# Stepwise changes to a minibinder for a ring hydroxylase domain protein

The target is a homotrimeric ring hydroxylase catalytic domain-containing protein from Pseudomonadota.

Target sequence: MGNKIGWDHKSKWTIGNAEWKSTVRNVFRNPDRITRDGSRFVYEKTLPRTVGRTPEGEALTKVRVVVESNGDLVTAFPQSVFRDVKTTDLIL

Starting binder sequence: EKDYTATVEENPDDPSLLDANVYDEDGELVMTITVSKEDANNEDGEAPSASVTDPDGNPLSPEETAGFVYDIQDAGAGEYTASVFRLD

Co-folded model of the target and the binder:
């Protein structure tokens, strides 16, 4: 039995679908921080409530929304910390 | 605002990949989002590598995928779920 792949090692959303949609939209529209990651833009926000958990059960209150430079495919996930970035990549 | 649904299956050509098949409100397939099972989207803040194809298997342009948000989570017992919606 090898390492788990695609489950149990990833942090997961713990909120329902409607709240997930509104949360992602809120982070995108009202971020605490925007940083550049190559051709992508990363929107981050700390929320006043738990929205996800790590596989170890740690409560997560931060969200990271990743957007391609031209509004391409978007993904979002809960996180424990904001990205550690160079000053030149900080936009907001 | 349109509601999309999605189902997840292993990629038929590569069992290390997952296909999230995205359907519109009429039940028509509009795109397939393919990611690896070892997706690192929760590590270091890197977006996962995803490829997106139309129902005929052709790559979709950035204009065609613009604003789509996806999330794939494991549902236990080797199953996965996907949620998809569009930012306005």
């Amino acid at each position: 039995m090898g390492n788990k792949i695609g489950w149990d090692h990833k942090s997961k959303w713990t909120i329902g679908n409607a709240e997930w949609k509104s949360t992602v939209r809120n982070v995108f529209r009202n971020p605490d921080r925007i940083t550049r990651d190559g051709s992508r833009f990363v929107y981050e926000k700390t929320l006043p409530r738990t929205v996800g958990r790590t596989p170890e059960g740690e409560a997560l209150t931060k969200v990271r929304v990743v957007v391609e430079s031209n509004g391409d495919l978007v993904t979002a996930f809960p996180q424990s910390v904001f990205r550690d970035v160079k000053t030149t990549d900080l936009i907001l | 605002e349109k509601d999309y649904t999605a189902t997840v299956e292993e990629n038929p050509d590569d069992p290390s990949l997952l296909d999230a098949n995205v359907y519109d409100e009429d039940g028509e397939l509009v795109m397939t989002i393919t990611v690896s099972k070892e997706d690192a989207n929760n590590e270091d803040g890197e977006a996962p590598s995803a490829s997106v194809t139309d129902p005929d298997g052709n790559p979709l342009s950035p204009e065609e995928t613009a604003g789509f948000v996806y999330d794939i989570q494991d549902a236990g017992a080797g199953e996965y779920t996907a949620s998809v919606f569009r930012l306005d």

Every structure and change in binding described here is predicted by computation, not measured.

## Step 1: D74Q and F85V

The binder's D74 lies against target W7, near the like charge of D8, and its F85 rests on the target helix at W20, K21, V24 and R25. What is the expected binding outcome of D74Q with F85V?

Prediction: Probably improved binding, and this variant becomes the parent sequence. V85 keeps the same helix partners, Q74 grazes target K12, and the backbone of binder Y4 gains a hydrogen bond to target K21. Relieved charge repulsion or a closer fit of the smaller valine could explain the gain.

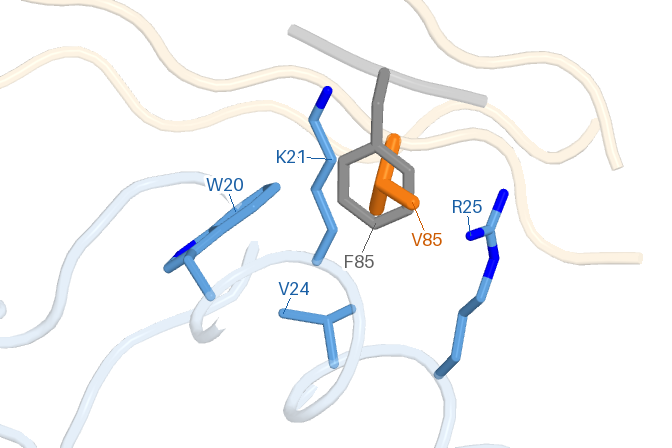
F85V beside target W20, K21, V24 and R25, with the old side chain gray, the new one orange and target residues blue. Each close-up shows one of several predicted models, with close polar atoms joined by dashes; the description keeps to bonds found in a majority of the models.

## Step 2: D3E, Y70V and V85F

Binder D3 forms a salt bridge with target K21, and V85 sits on the helix. Binder Y70 covers target L73, V74 and T75, pairing backbones with V74. How does the D3E, Y70V, V85F variant fare against the parent sequence?

Prediction: It fares worse and is dropped. E3 keeps the salt bridge and F85 the helix contacts, but V70 only brushes target V74. Valine may be too short to cover this stretch.

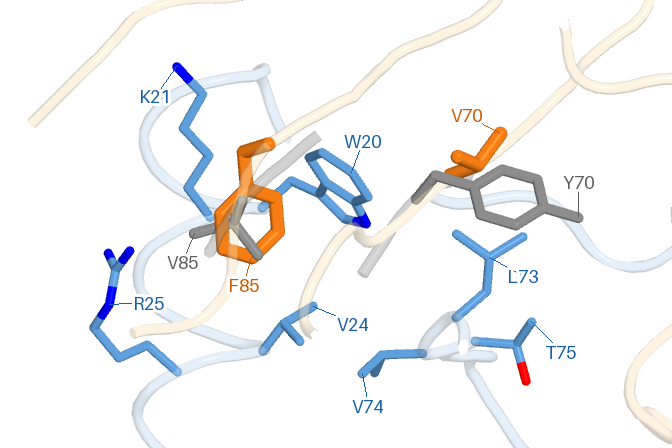
V85F and Y70V with target W20, K21, V24, R25 and L73 to T75.

## Step 3: N42H and A47F

Binder N42 lightly touches target K10, while A47 skims target R40 and T75. After N42H and A47F, does the binder attach better?

Prediction: No, about as before, so the parent sequence stays. H42 remains at the fringe, and F47 leans on target R40, a contact that seems to add little.

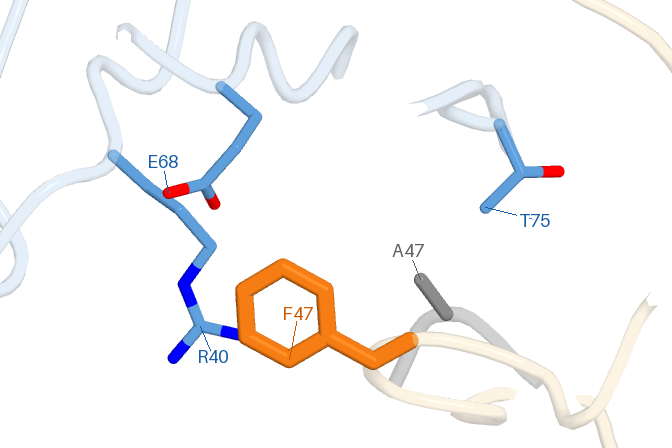
A47F with target R40, E68 and T75.

## Step 4: A66F and D71A

Binder A66 makes a backbone hydrogen bond with target G71, and binder D71 lies against target W20. If the binder carried A66F and D71A, would binding get stronger?

Prediction: No, it would stay about the same, and neither change is kept. Both contacts survive. A backbone bond needs no particular side chain, which may explain the tolerance at position 66.

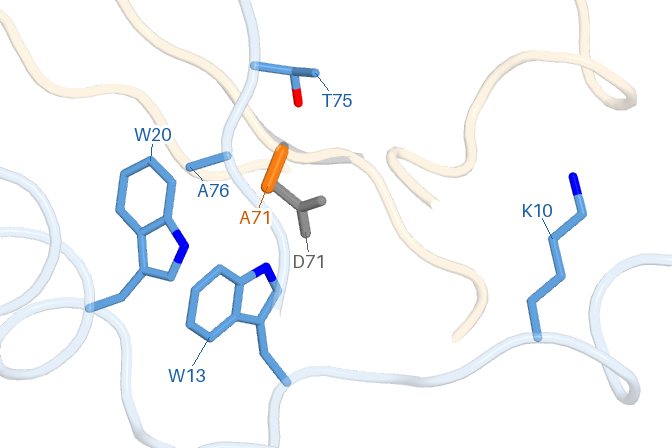
D71A with target K10, W13, W20, T75 and A76.

## Step 5: A40H, A47V and Q73I

Binder A40 grazes target K10, and A47 skims target R40 and T75. Binder Q73 touches target K12 and W13 and hydrogen-bonds to the W13 backbone. What is the expected outcome of A40H, A47V and Q73I?

Prediction: Probably diminished binding, so the parent sequence stands. H40 reaches target G6, while V47 finds no lasting partner. I73 still touches W13, but its hydrocarbon side chain cannot supply the hydrogen bond, a plausible part of the cost.

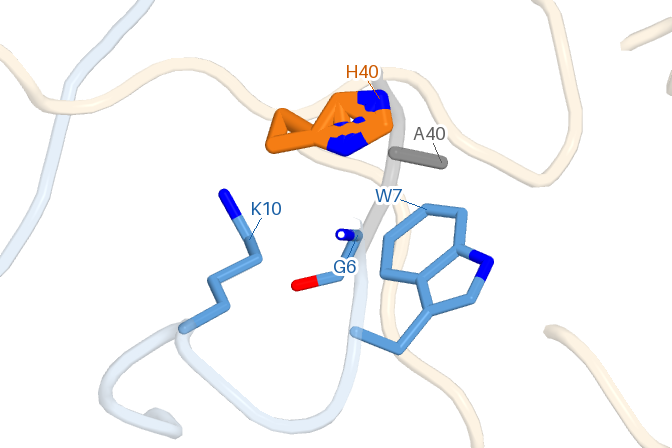
A40H with target G6, W7 and K10.

## Step 6: E43Y, V52T and I72L

Binder E43 and I72 have only faint contact with target H9 and K10, respectively, while V52 rests on target L73. How does the E43Y, V52T, I72L variant compare with the parent sequence?

Prediction: It fares better and becomes the parent sequence. Y43 settles against target K10 and S11, T52 eases off L73, and L72 stays marginal. Binder D88 also gains a salt bridge with target R29. The tyrosine ring may help by covering the lysine's hydrocarbon stem, though its effect is not isolated.

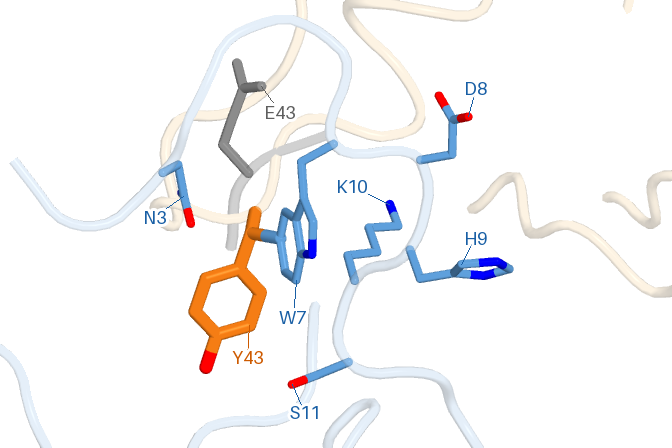
E43Y with target N3 and W7 to S11.

## Step 7: A47D, Y70Q and S83Q

Binder A47 sits near target R40 and T75, and Y70 covers target L73 to T75. Binder S83 hydrogen-bonds to target N17 and touches W20. Does the binder attach better after A47D, Y70Q and S83Q?

Prediction: No, it attaches far less well, and the variant is discarded. It cannot be placed reliably on the target, so its contacts are unknown. Losing the ring at 70 or crowding the serine's site could be responsible.

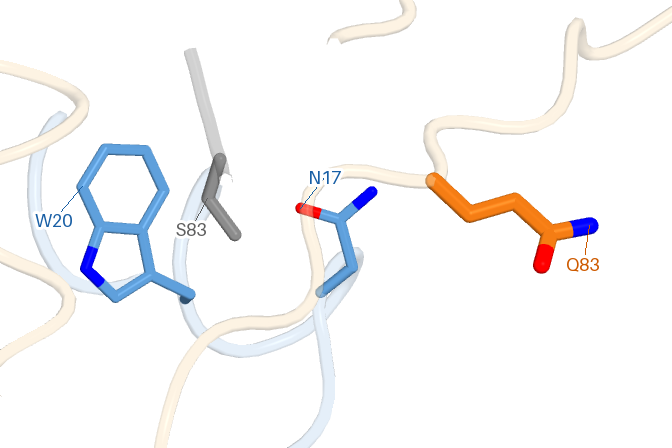
S83Q with target N17 and W20, the variant laid onto the earlier design's pose.

## Step 8: Y43G, Y70F and V85F

Binder Y43 lies on target K10 and S11, Y70 on target L73 to T75, and V85 on the helix. Would Y43G, Y70F and V85F strengthen binding?

Prediction: No, it would weaken, and the parent sequence stays. G43 hardly reaches K10. F70 keeps L73 and the backbone bond but loses side-chain contact with V74 and T75. F85 keeps its partners, yet the bond from binder Y4 to target K21 disappears, as in step 2, hinting that bulk here disturbs neighboring contacts.

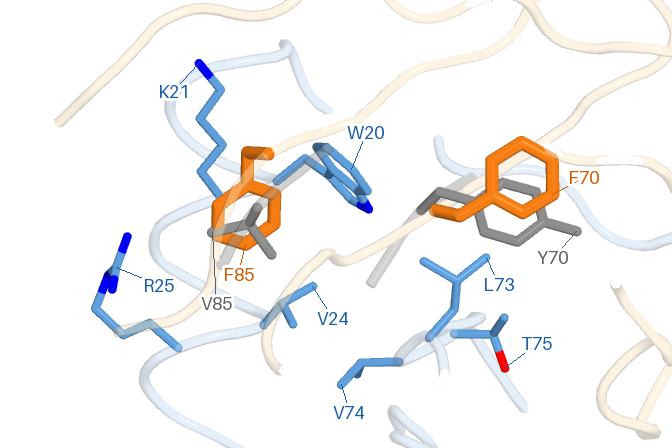
V85F and Y70F with target W20, K21, V24, R25 and L73 to T75.

## Step 9: A40F and Y43E

Binder A40 grazes target K10, where Y43 covers both K10 and S11. What binding outcome is expected from A40F with Y43E?

Prediction: Probably diminished binding, so both are dropped. F40 reaches target G6, and E43 only brushes K10. New hydrogen bonds from binder D44 to target S11 do not rescue the variant. The result fits a useful tyrosine at 43, though bulk at 40 may also hurt.

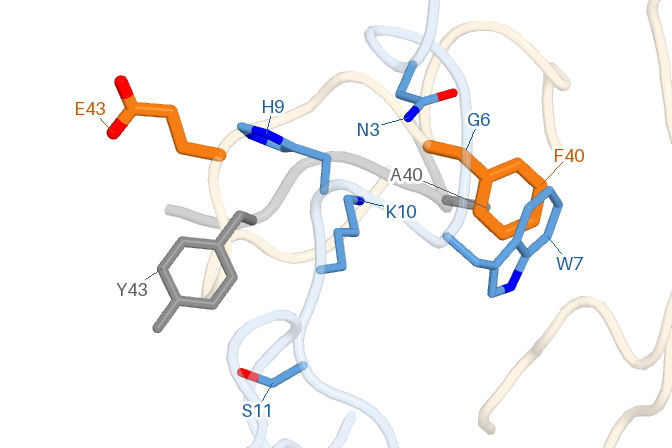
Y43E and A40F with target N3, G6, W7, H9, K10 and S11.

## Step 10: A47M, F68W and Q73G

Binder A47 skims target R40 and T75, F68 lightly touches target L73 and V74, and Q73 bonds to the target's W13 backbone. How does the A47M, F68W, Q73G variant fare?

Prediction: It fares worse and is set aside. M47 spreads over target R40, V66, V74 and T75, and W68 meets L73 and pairs backbones with V74. However, both G73 and binder D71 lose their hydrogen bonds to target W13, which may outweigh the added contact.

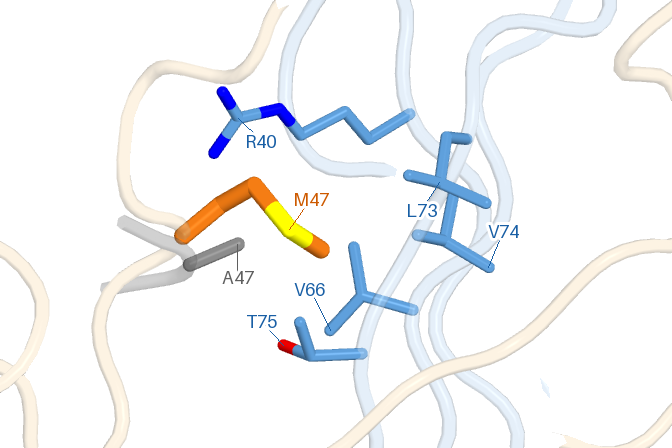
A47M with target R40, V66 and L73 to T75.

## Step 11: Y4F, D44N and P62G

The backbone of binder Y4 bonds to target K21, D44 has no lasting partner, and P62 rests on target G71. After Y4F, D44N and P62G, does the binder attach better?

Prediction: Yes, it attaches better, and this is the new parent sequence. F4 keeps the backbone bond, N44 lies against target K10, and G62 skims target N70 to D72. The backbone of binder A47 gains a hydrogen bond to target R40. The loops may settle more comfortably, but no single change can be credited.

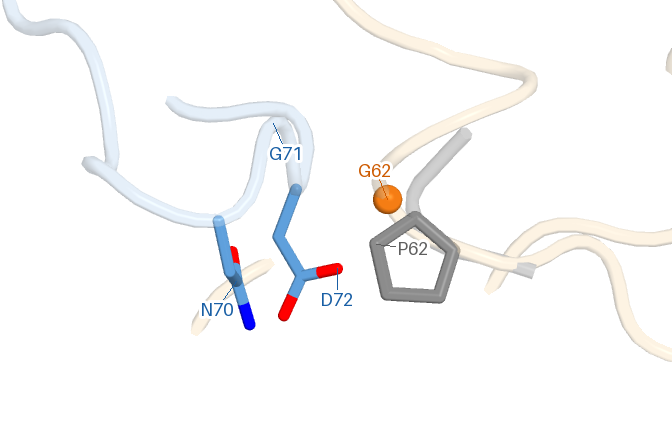
P62G with target N70, G71 and D72.

## Step 12: G45D, Y70I and V85F

Binder G45 brushes target T75 and F77, Y70 covers target L73 to T75, and V85 sits on the helix. Would binding get stronger with G45D, Y70I and V85F?

Prediction: No, it would weaken greatly, and the parent sequence stands. D45 gains a salt bridge with target R64, but I70 retains only a faint touch on V74. F85 keeps its partners, while binder E1, K2 and F4 lose contacts with target R25 and K21. Since V85F always comes with a change at 70, their costs cannot be separated.

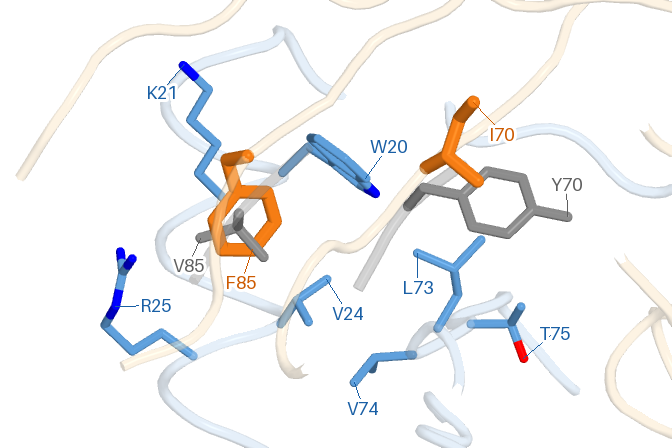
V85F and Y70I with target W20, K21, V24, R25 and L73 to T75.

## Step 13: E1Q, Q74F and V84A

Binder E1 forms salt bridges with target R25 and R29, Q74 lies against target W7, and V84 grazes target W20 and K21. What is the expected outcome of E1Q, Q74F and V84A?

Prediction: Probably greatly diminished binding, so none is kept. Neutral Q1 loses the salt bridges, a likely cost. F74 leaves W7 and only brushes target D8 and K12, while A84 stays marginal.

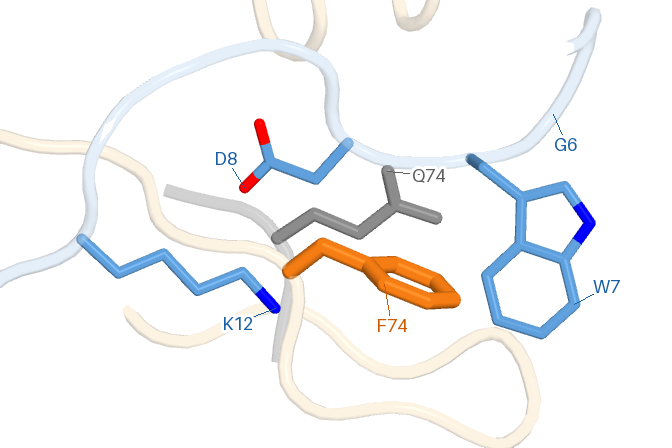
Q74F with target G6, W7, D8 and K12.

## Step 14: G76T, R86M and L87F

Binder G76 skims target W7, the R86 backbone bonds to target R25, and L87 nestles against target V24 and F28. How does the G76T, R86M, L87F variant compare with the parent sequence?

Prediction: It fares far worse and is discarded. No dependable bound arrangement emerges, so contacts cannot explain the loss. Phenylalanine may fit the leucine's site poorly, or threonine may strain the glycine's position.

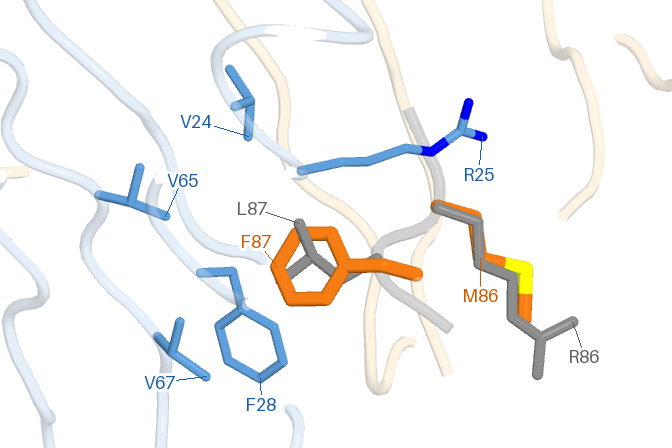
L87F and R86M with target V24, R25, F28, V65 and V67.

## Step 15: E1W, T65F and A66S

Binder E1 pairs with target R25 and R29. Binder T65 and A66 both hydrogen-bond to the target's G71 backbone, and T65 also touches L73. Does the binder attach better after E1W, T65F and A66S?

Prediction: No, it attaches far less well, and the parent sequence stays. W1 only grazes R25, F65 has no lasting partner, and S66 touches G71 without the hydrogen bond. As in step 13, losing the acid at position 1 probably contributes.

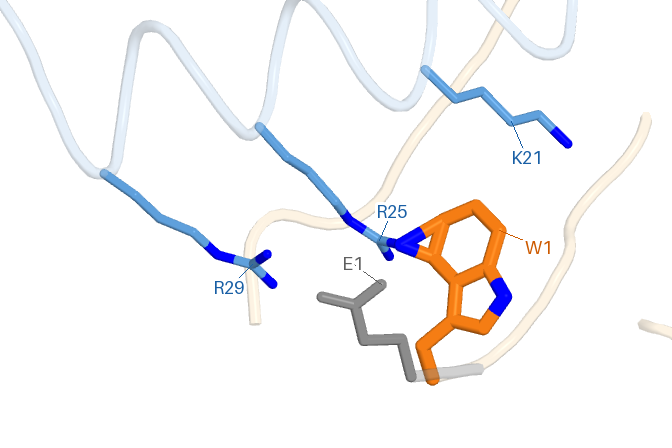
E1W with target K21, R25 and R29.

## Step 16: Q73R and L87Q

Binder Q73 touches target K12 and bonds to the W13 backbone, while L87 rests on target V24 and F28. If the binder carried Q73R and L87Q, would binding get stronger?

Prediction: No, it would weaken greatly, and both are dropped. The variant has no trustworthy placement on the target. Arginine would bring positive charge near K12, and glutamine would put a polar group on a hydrophobic patch, so either could be the cause.

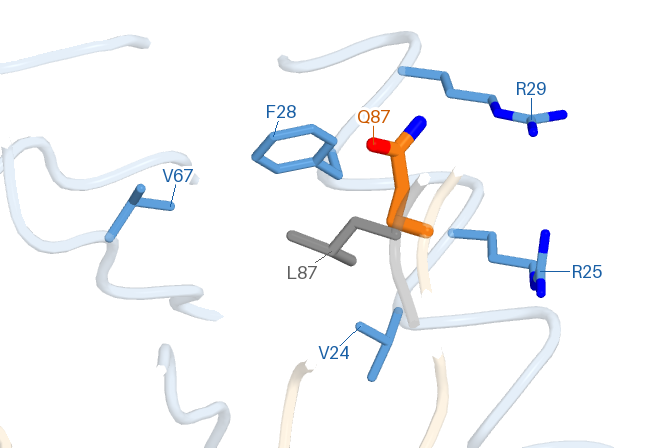
L87Q with target V24, R25, F28, R29 and V67.

## The final design

The best design comes from step 11 and carries D74Q, F85V, E43Y, V52T, I72L, Y4F, D44N and P62G. It is predicted to bind far better than the starting binder, with a confidently modelled interface.

Final binder sequence: EKDFTATVEENPDDPSLLDANVYDEDGELVMTITVSKEDANNYNGEAPSASTTDPDGNPLSGEETAGFVYDLQQAGAGEYTASVVRLD

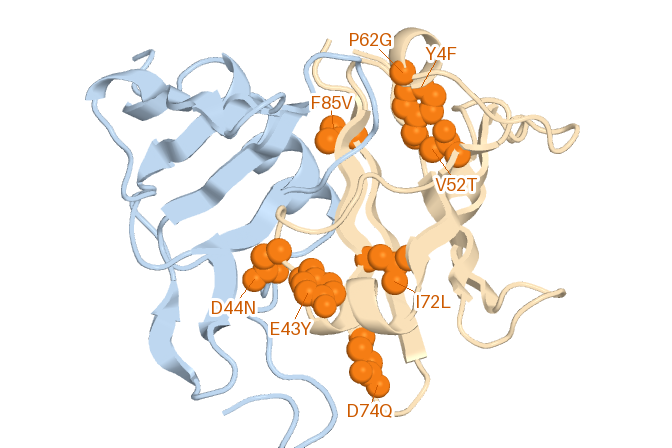
The final complex, with the target pale blue, the binder pale orange and side chains that differ from the start as orange spheres.

## What this target wants from a binder

The predictions favor a binder strand that pairs with the target's backbone at V74, with tyrosine at binder position 70 covering target L73 to T75. Just before that strand, binder T65 and A66 bond to target G71.

Along the target helix, they favor compact hydrophobic side chains, binder V85 and L87, against the surface formed by W20, V24 and F28. Small, polar S83 reaches target N17, and the binder's acidic E1, D3 and D88 meet target K21, R25 and R29.

At the target's W7 to W13 loop, the favored designs carry glutamine at binder position 73 for its hydrogen bond, neutral glutamine at 74, tyrosine at 43 and asparagine at 44.

The predictions discourage replacing binder Y70, Q73 or L87, removing the charge at 1, and adding bulk at 40 or 85. Extra contact at 47 brings no predicted gain in the combinations tried. Because every step combines changes, these preferences are inferences from groups of changes.